# A nanobody against Alicyclobacillus hydroxyisourate hydrolase

The target, hydroxyisourate hydrolase from Alicyclobacillus: MGDRDMMSGCITTHILDLAQGLPAGGIEVELWRLVPQREPYRVCKCRTGPDGRPPQPLSEGHAIETGEYEIVLHTKAYYAATGGLFSAETIFPVARVRFHINDPSQHYHIPVLITPSSFTAYRGS

The starting nanobody, numbered sequentially along the chain: QVQLQESGGGLVQAGGSLRLSCAASGSPIGYSLVTWYRQAPGKQREWVATMVSESNLIYASSVEGRFTLSRDNAKNTVYLQMNSLKPEDTAVYYCNLYKGDNFYWGQGTQVTVSS

Predicted complex (target, then binder):
């Protein structure tokens, strides 16, 4: 069986810790699906590896639908676990990145850059 | 074989300006994250600014409005324009490039702001 990602899209992320100049290894990441007039549901929950990436795509293939999704990053817990130096500056219990998928067959790579007091998300390539 | 070289540091009076350069070789900067850090004596390294793209520039609150990132793709160089310098800006400034799951660091350039 070959790689089938081009038949089916995927949602990926990569978390970089700007405060330390390192990948954010071991941060908890969730992907949620938001359907109008229904309760949101969690598609997956994982932790990043040492490279700041989830071990697998957050979603892939036929599981991806047109509509709204949200990446949730447990940034406060991450900074608390990194020796606690930044935990007093952390004002976000989590960082939430909502985005819309127009074409489920595409790759949606959404890196997030974090500090204790900020986060920046963008569509990467 | 990616290498970064910072330049443009020096001694300047408070209120003055300097422009730092980060010249890269071995890799184009156009599709990489380029970040400036600084480290004052006895302190931890501090994030200063990141160029995500030419249209997506982020700055630490301590420098926002005073420091500006830009780049020259033909020279494969990112610049940090530092205006309205204060004594607390005194530090060694390091350029960092993130590409291909690797961080690349320069050797640093000293900025000293006297009162």
């Amino acid at each position: 069986m070959g790689d089938r990602d081009m038949m089916s899209g995927c949602i990926t992320t990569h978390i970089l810790d700007l405060a330390q100049g390192l990948p954010a290894g071991g941060i908890e990441v969730e992907l949620w699906r938001l359907v109008p007039q229904r309760e949101p549901y969690r598609v997956c929950k994982c932790r990043t590896g040492p490279d700041g990436r989830p071990p697998q795509p957050l979603s892939e293939g036929h599981a991806i639908e047109t509509g709204e999704y949200e990446i949730v990053l447990h940034t406060k817990a991450y900074y608390a676990a990194t020796g606690g130096l930044f935990s007093a500056e952390t004002i976000f219990p989590v960082a939430r990145v909502r985005f819309h998928i127009n074409d489920p067959s595409q790759h949606y790579h959404i890196p997030v850059l974090i500090t204790p007091s900020s986060f920046t998300a963008y569509r990467g390539s | 074989q990616v290498q970064l070289q910072e330049s443009g540091g020096g001694l300047v009076q408070a209120g003055g300006s300097l422009r730092l350069s980060c010249a890269a070789s071995g890799s184009p900067i156009g599709y990489s994250l380029v970040t400036w850090y600084r480290q004052a004596p006895g302190k931890q390294r501090e994030w200063v600014a990141t160029m995500v793209s030419e249209s997506n520039l982020i700055y630490a609150s301590s420098v926002e409005g005073r420091f500006t990132l830009s780049r020259d793709n033909a020279k494969n160089t990112v610049y940090l324009q530092m205006n309205s310098l204060k004594p607390e800006d005194t530090a060694v400034y390091y350029c960092n490039l993130y590409k291909g799951d690797n961080f690349y660091w320069g050797q640093g350039t000293q900025v000293t702001v006297s009162s």

Every structure and every verdict on binding here was computed, and none was measured.

## Around target L113, Y122 and R53

The first variant combined L33->H and I58->L. In the binder, L33 of CDR1 grazed target L16, L113 and Y122, while I58 of CDR2 rested on target T120. The pair ranked far lower than the starting design, with no reliable pose. A polar ring may have suited those greasy neighbours poorly, but either substitution could have been responsible.

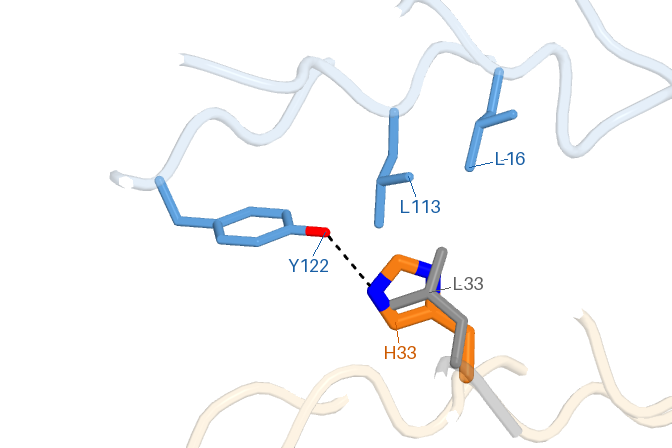
L33->H near target L16, L113 and Y122, with the old side chain gray, the new one orange and target residues blue. Only one of the repeated predictions is pictured each time, with dashes for its possible hydrogen bonds; the text counts only contacts that most of the models share.

D101->N removed a charge from CDR3, where the aspartate formed a salt bridge with target R53 but also lay near the like-charged target D51. The prediction was essentially unchanged. Asparagine hydrogen-bonded to R53, so a neutral polar partner seemed sufficient, perhaps because losing the repulsion offset losing the salt bridge.

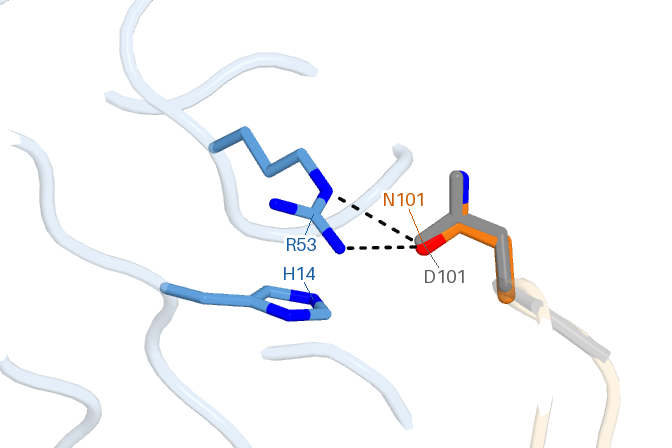
D101->N with target H14 and R53.

L33->F enlarged the residue skimming target L16, L113 and Y122, and F103->P replaced a CDR3 ring that lay across target G21, L22 and P23. The modelled interaction got much weaker, and no dependable complex emerged. Proline removes the aromatic surface and restricts the backbone, though crowding at position 33 was also plausible.

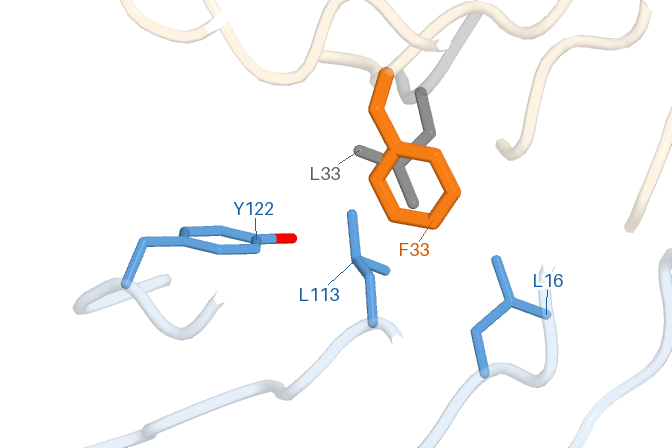
L33->F with target L16, L113 and Y122.

V52->I added a methylene group to a CDR2 residue that leaned on target Y122. This variant came out ahead in the prediction and became the parent. Isoleucine kept Y122 and also reached target L113, probably filling a small hydrophobic gap while retaining valine's β-branched shape.

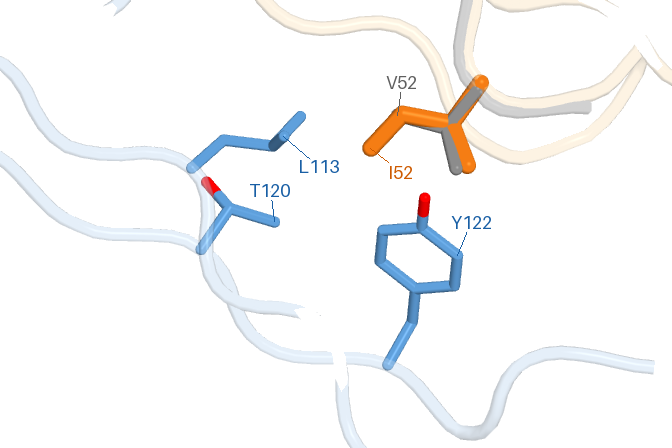
V52->I with target L113, T120 and Y122.

Next, L33->I reshaped the light contact with target L16, L113 and Y122, while D101->L replaced the salt-bridge partner of target R53. Together they were predicted to impair binding severely, leaving no trustworthy pose. Unlike asparagine, leucine cannot hydrogen-bond to arginine, but its effect could not be separated from that of L33->I.

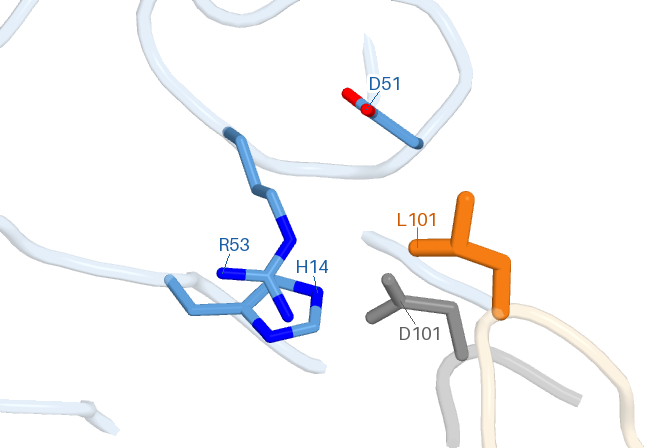
D101->L with target H14, D51 and R53.

## CDR2 and the contact with target H14

T50->E and I58->T both made CDR2 more polar. T50 had brushed target L18 and L113, and I58 had covered target T120. The variant fell far behind the parent in the prediction and could not be placed with confidence. A charge beside leucines and a reduced hydrophobic contact were both candidate causes.

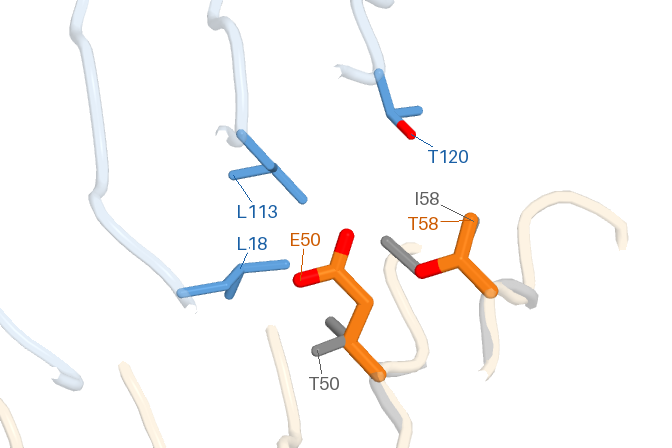
I58->T and T50->E laid onto the earlier design's pose, with target L18, L113 and T120.

Y98->R exchanged a CDR3 tyrosine that hydrogen-bonded to target H14 and packed against both H14 and L16. It ranked lower. Arginine preserved those contacts but brought a positive charge close to target R53, and that repulsion was the likely cost.

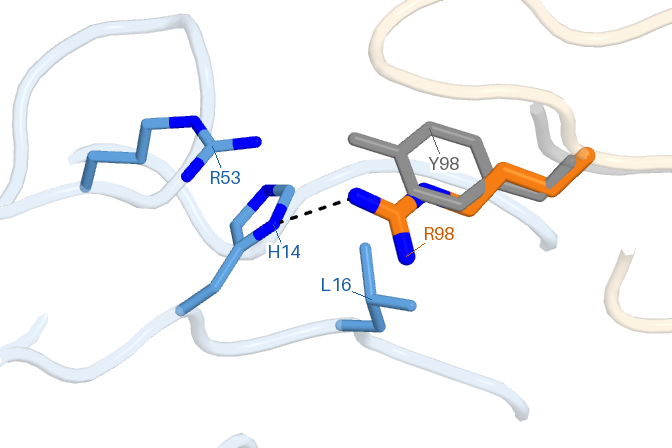
Y98->R with target H14, L16 and R53.

I52->L and I58->V altered the isoleucines that met target L113 and Y122, and target T120, respectively. Predicted binding dropped sharply, with no convincing pose. Both substitutions were conservative, which suggested that shape mattered at one or both sites, beyond hydrophobicity alone.

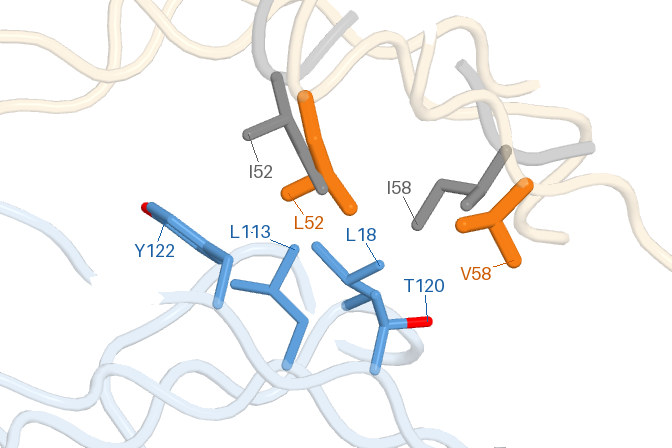
I52->L and I58->V with target L18, L113, T120 and Y122.

L33->T shortened the residue grazing target L16, L113 and Y122, and Y98->W enlarged the ring bound to target H14 and L16. The modelled interaction got weaker. T33 brushed only Y122, while W98 packed on H14, L16 and L113 without the hydrogen bond. Binder F103 also reached target L16. The extra packing apparently did not repay the losses, though neither substitution was isolated.

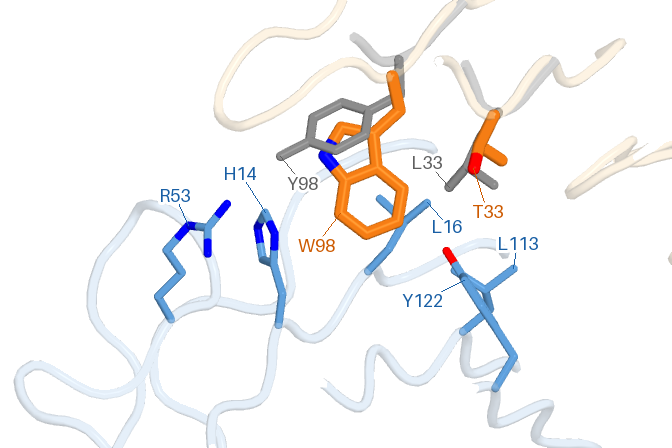
Y98->W and L33->T with target H14, L16, R53, L113 and Y122.

T50->I and I52->F added bulk where threonine had skimmed target L18 and L113 and isoleucine had engaged target L113 and Y122. This variant came out behind in the prediction, and its pose shifted. Both new residues met target L18, as did binder L33, and F52 touched T120 instead of its former partners. Binder W47 moved from target L18 to A19, I58 left target T120, and Y98 gained target L113 but lost its hydrogen bond to H14. The larger side chains probably could not fit the original arrangement.

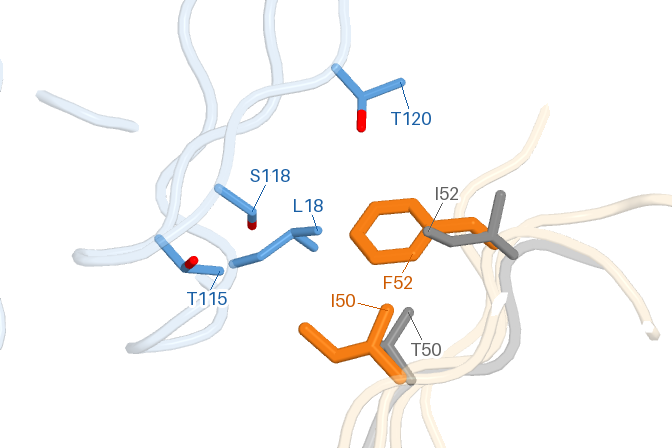
I52->F and T50->I with target L18, T115, S118 and T120, the old binder laid onto the new pose.

## The CDR1 and CDR2 loops

P28->S replaced a CDR1 proline with no persistent target contact. The variant ranked level with the parent, and serine likewise stayed clear of the target.

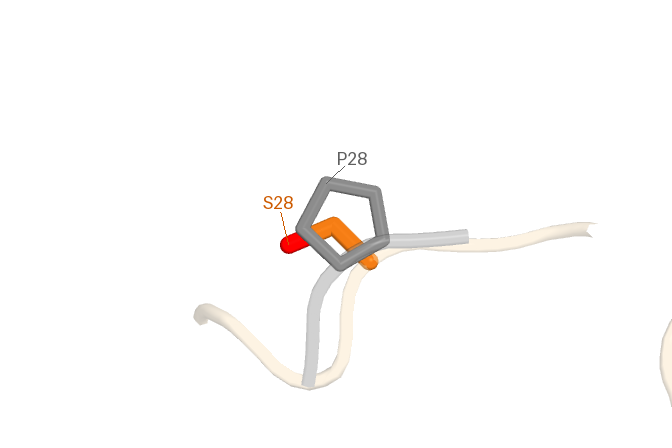
P28->S, with no target residue close enough to draw.

I52->R put a long, charged side chain in place of the one packed against target L113 and Y122. It was predicted to impair binding heavily, and no credible pose remained. This hydrophobic site probably had neither room for arginine nor a partner for its charge.

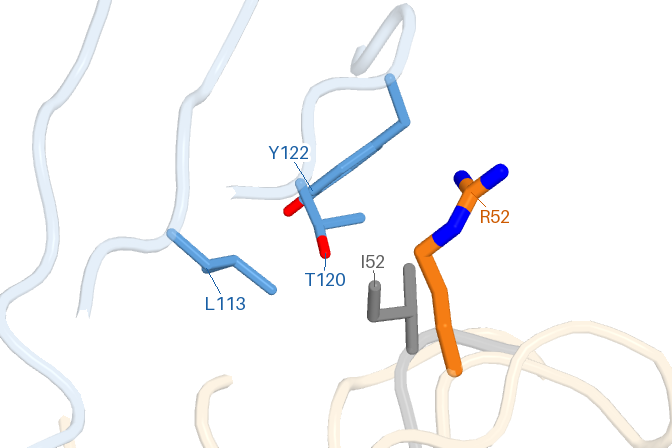
I52->R with target L113, T120 and Y122.

Y31->S changed a CDR1 residue without a lasting contact, and N56->L changed a CDR2 residue that only brushed target Y122. The modelled interaction got stronger, and both substitutions passed into the new parent. S31 remained out of contact, whereas L56 packed against Y122. Leucine against an aromatic ring was the more obvious explanation, although the pair was tested together.

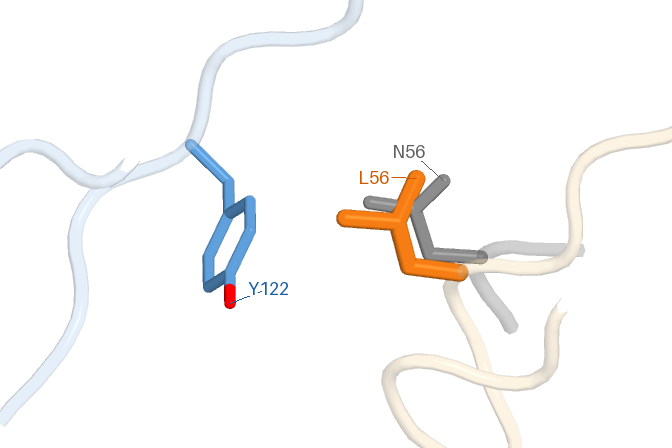
N56->L with target Y122.

S55->T in CDR2 and K99->H in CDR3 altered residues with no regular hold on the target. The prediction scarcely moved, and neither replacement found a partner.

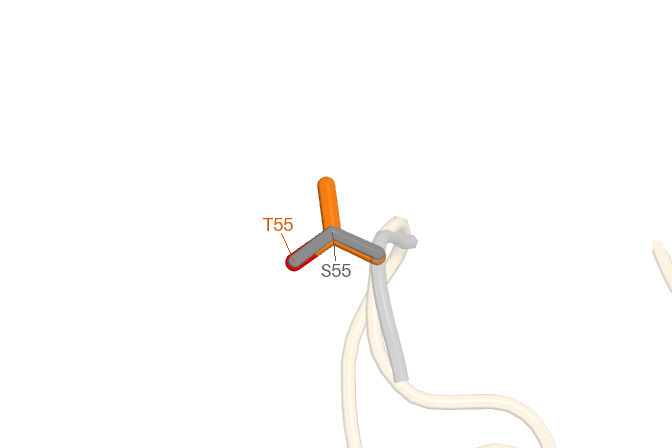
S55->T, with no target residue close enough to draw.

I29->V trimmed another CDR1 residue lying outside the contact surface. It came out about even in the prediction, with valine equally uninvolved.

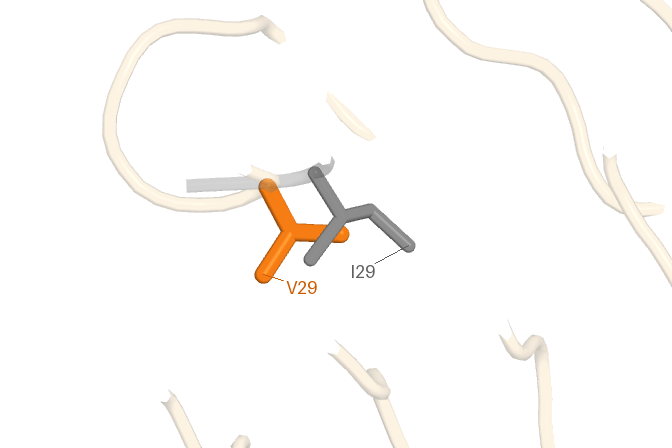
I29->V, with no target residue close enough to draw.

P28->S returned alongside G30->E, both at CDR1 positions lacking steady contacts. Predicted binding held about constant. Neither new residue engaged the target, so this stretch seemed to tolerate even an added charge.

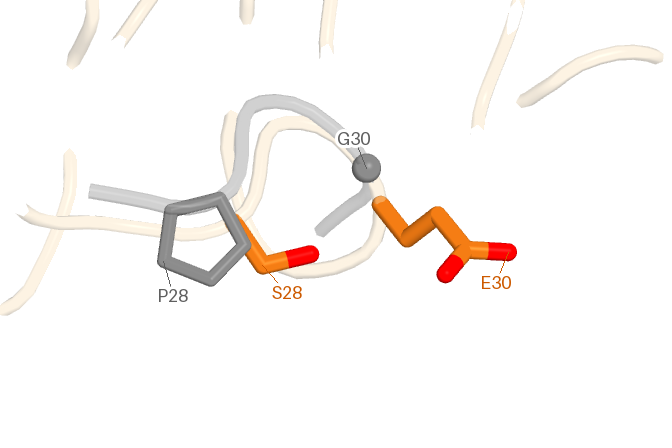
P28->S and G30->E, with no target residue close enough to draw.

## Target H14 and the hydrophobic patch

I52->V restored the original valine where isoleucine touched target L113 and Y122, while Y98->F removed the hydroxyl from the ring engaging target H14 and L16. The variant ranked about the same as the parent, which was retained. V52 lost L113, F98 kept its packing without the hydrogen bond, and binder Y37 picked up target G21. That bond therefore looked dispensable here. The contacts did not clearly explain why giving up isoleucine's earlier gain cost nothing overall.

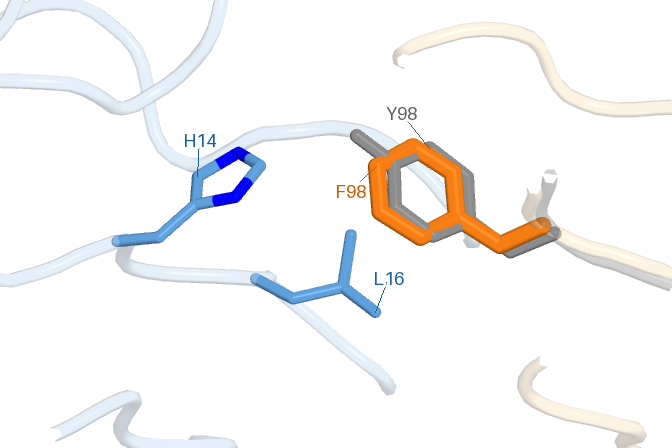
Y98->F with target H14 and L16.

L56->S placed a small polar residue where leucine lay against target Y122. It ranked lower. Serine made no sustained contact, and because S31 was still present, the result supported a contribution from the leucine's packing in its own right.

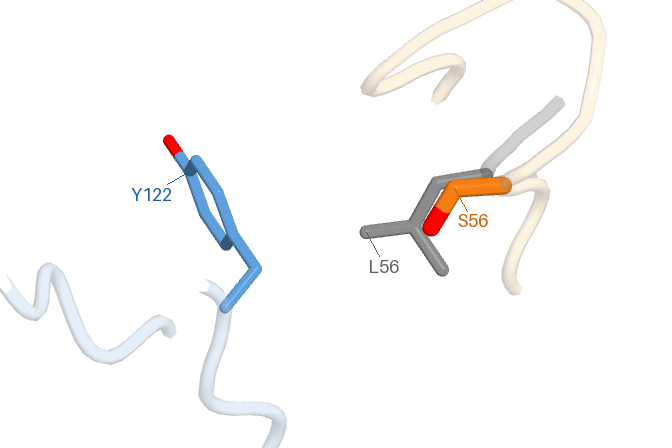
L56->S with target Y122.

T50->E was then tried alone, replacing the threonine that lightly touched target L18 and L113. The modelled interaction became far weaker, with no reliable pose. Burying an unpaired carboxylate beside leucines was the likely penalty, and it could have accounted for the earlier result with I58->T.

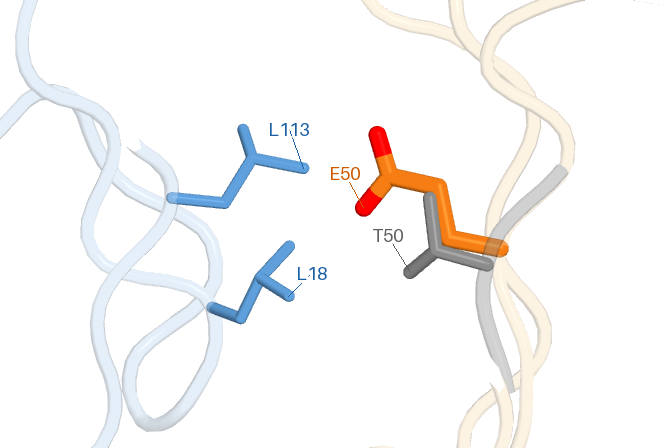
T50->E with target L18 and L113.

## The interface as a whole

The best design carried Y31->S, V52->I and N56->L. It ranked far higher than the starting nanobody, with a moderately confident predicted interface.

Its sequence: QVQLQESGGGLVQAGGSLRLSCAASGSPIGSSLVTWYRQAPGKQREWVATMISESLLIYASSVEGRFTLSRDNAKNTVYLQMNSLKPEDTAVYYCNLYKGDNFYWGQGTQVTVSS

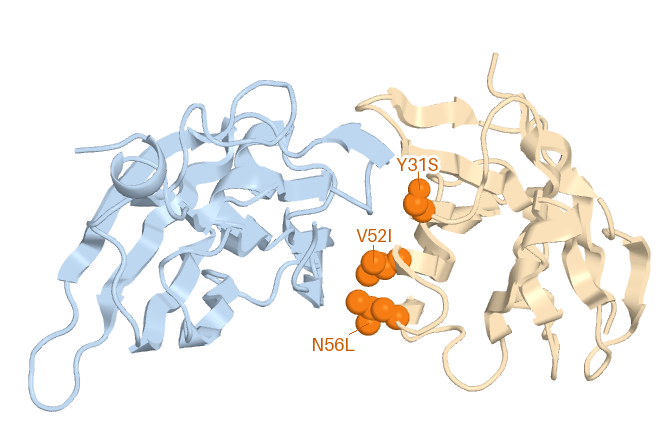
The whole final complex, with the target pale blue, the binder pale orange and side chains differing from the start as orange spheres.

The predictions favor well-fitted aliphatic side chains against target L113, T120 and Y122. Isoleucine at binder position 52 and leucine at 56 served best, although valine at 52 was tolerated alongside F98. Binder I58 and L33 are prudent to keep: every variant changing either ranked lower, though always with a second substitution.

In CDR3, the predictions favor tyrosine or phenylalanine at 98 against target H14 and L16, and aspartate or asparagine at 101 facing target R53. Binder F103 covered target G21, L22 and P23, and was never changed alone.

The framework supplied the rest, untested by substitution. Binder Y37 and R45 hydrogen-bonded to the target backbone at L18 and Q20, respectively, W47 packed against target L18 and T115, and Q44 touched target L85.

Binder positions 28 to 30, 55 and 99 accepted the changes tried without predicted benefit. The predictions argue against positive charge at 98 near target R53, added bulk at 50 and 52 together, a small polar residue at 56 and, most strongly, glutamate at 50 or arginine at 52 against the target's hydrophobic patch.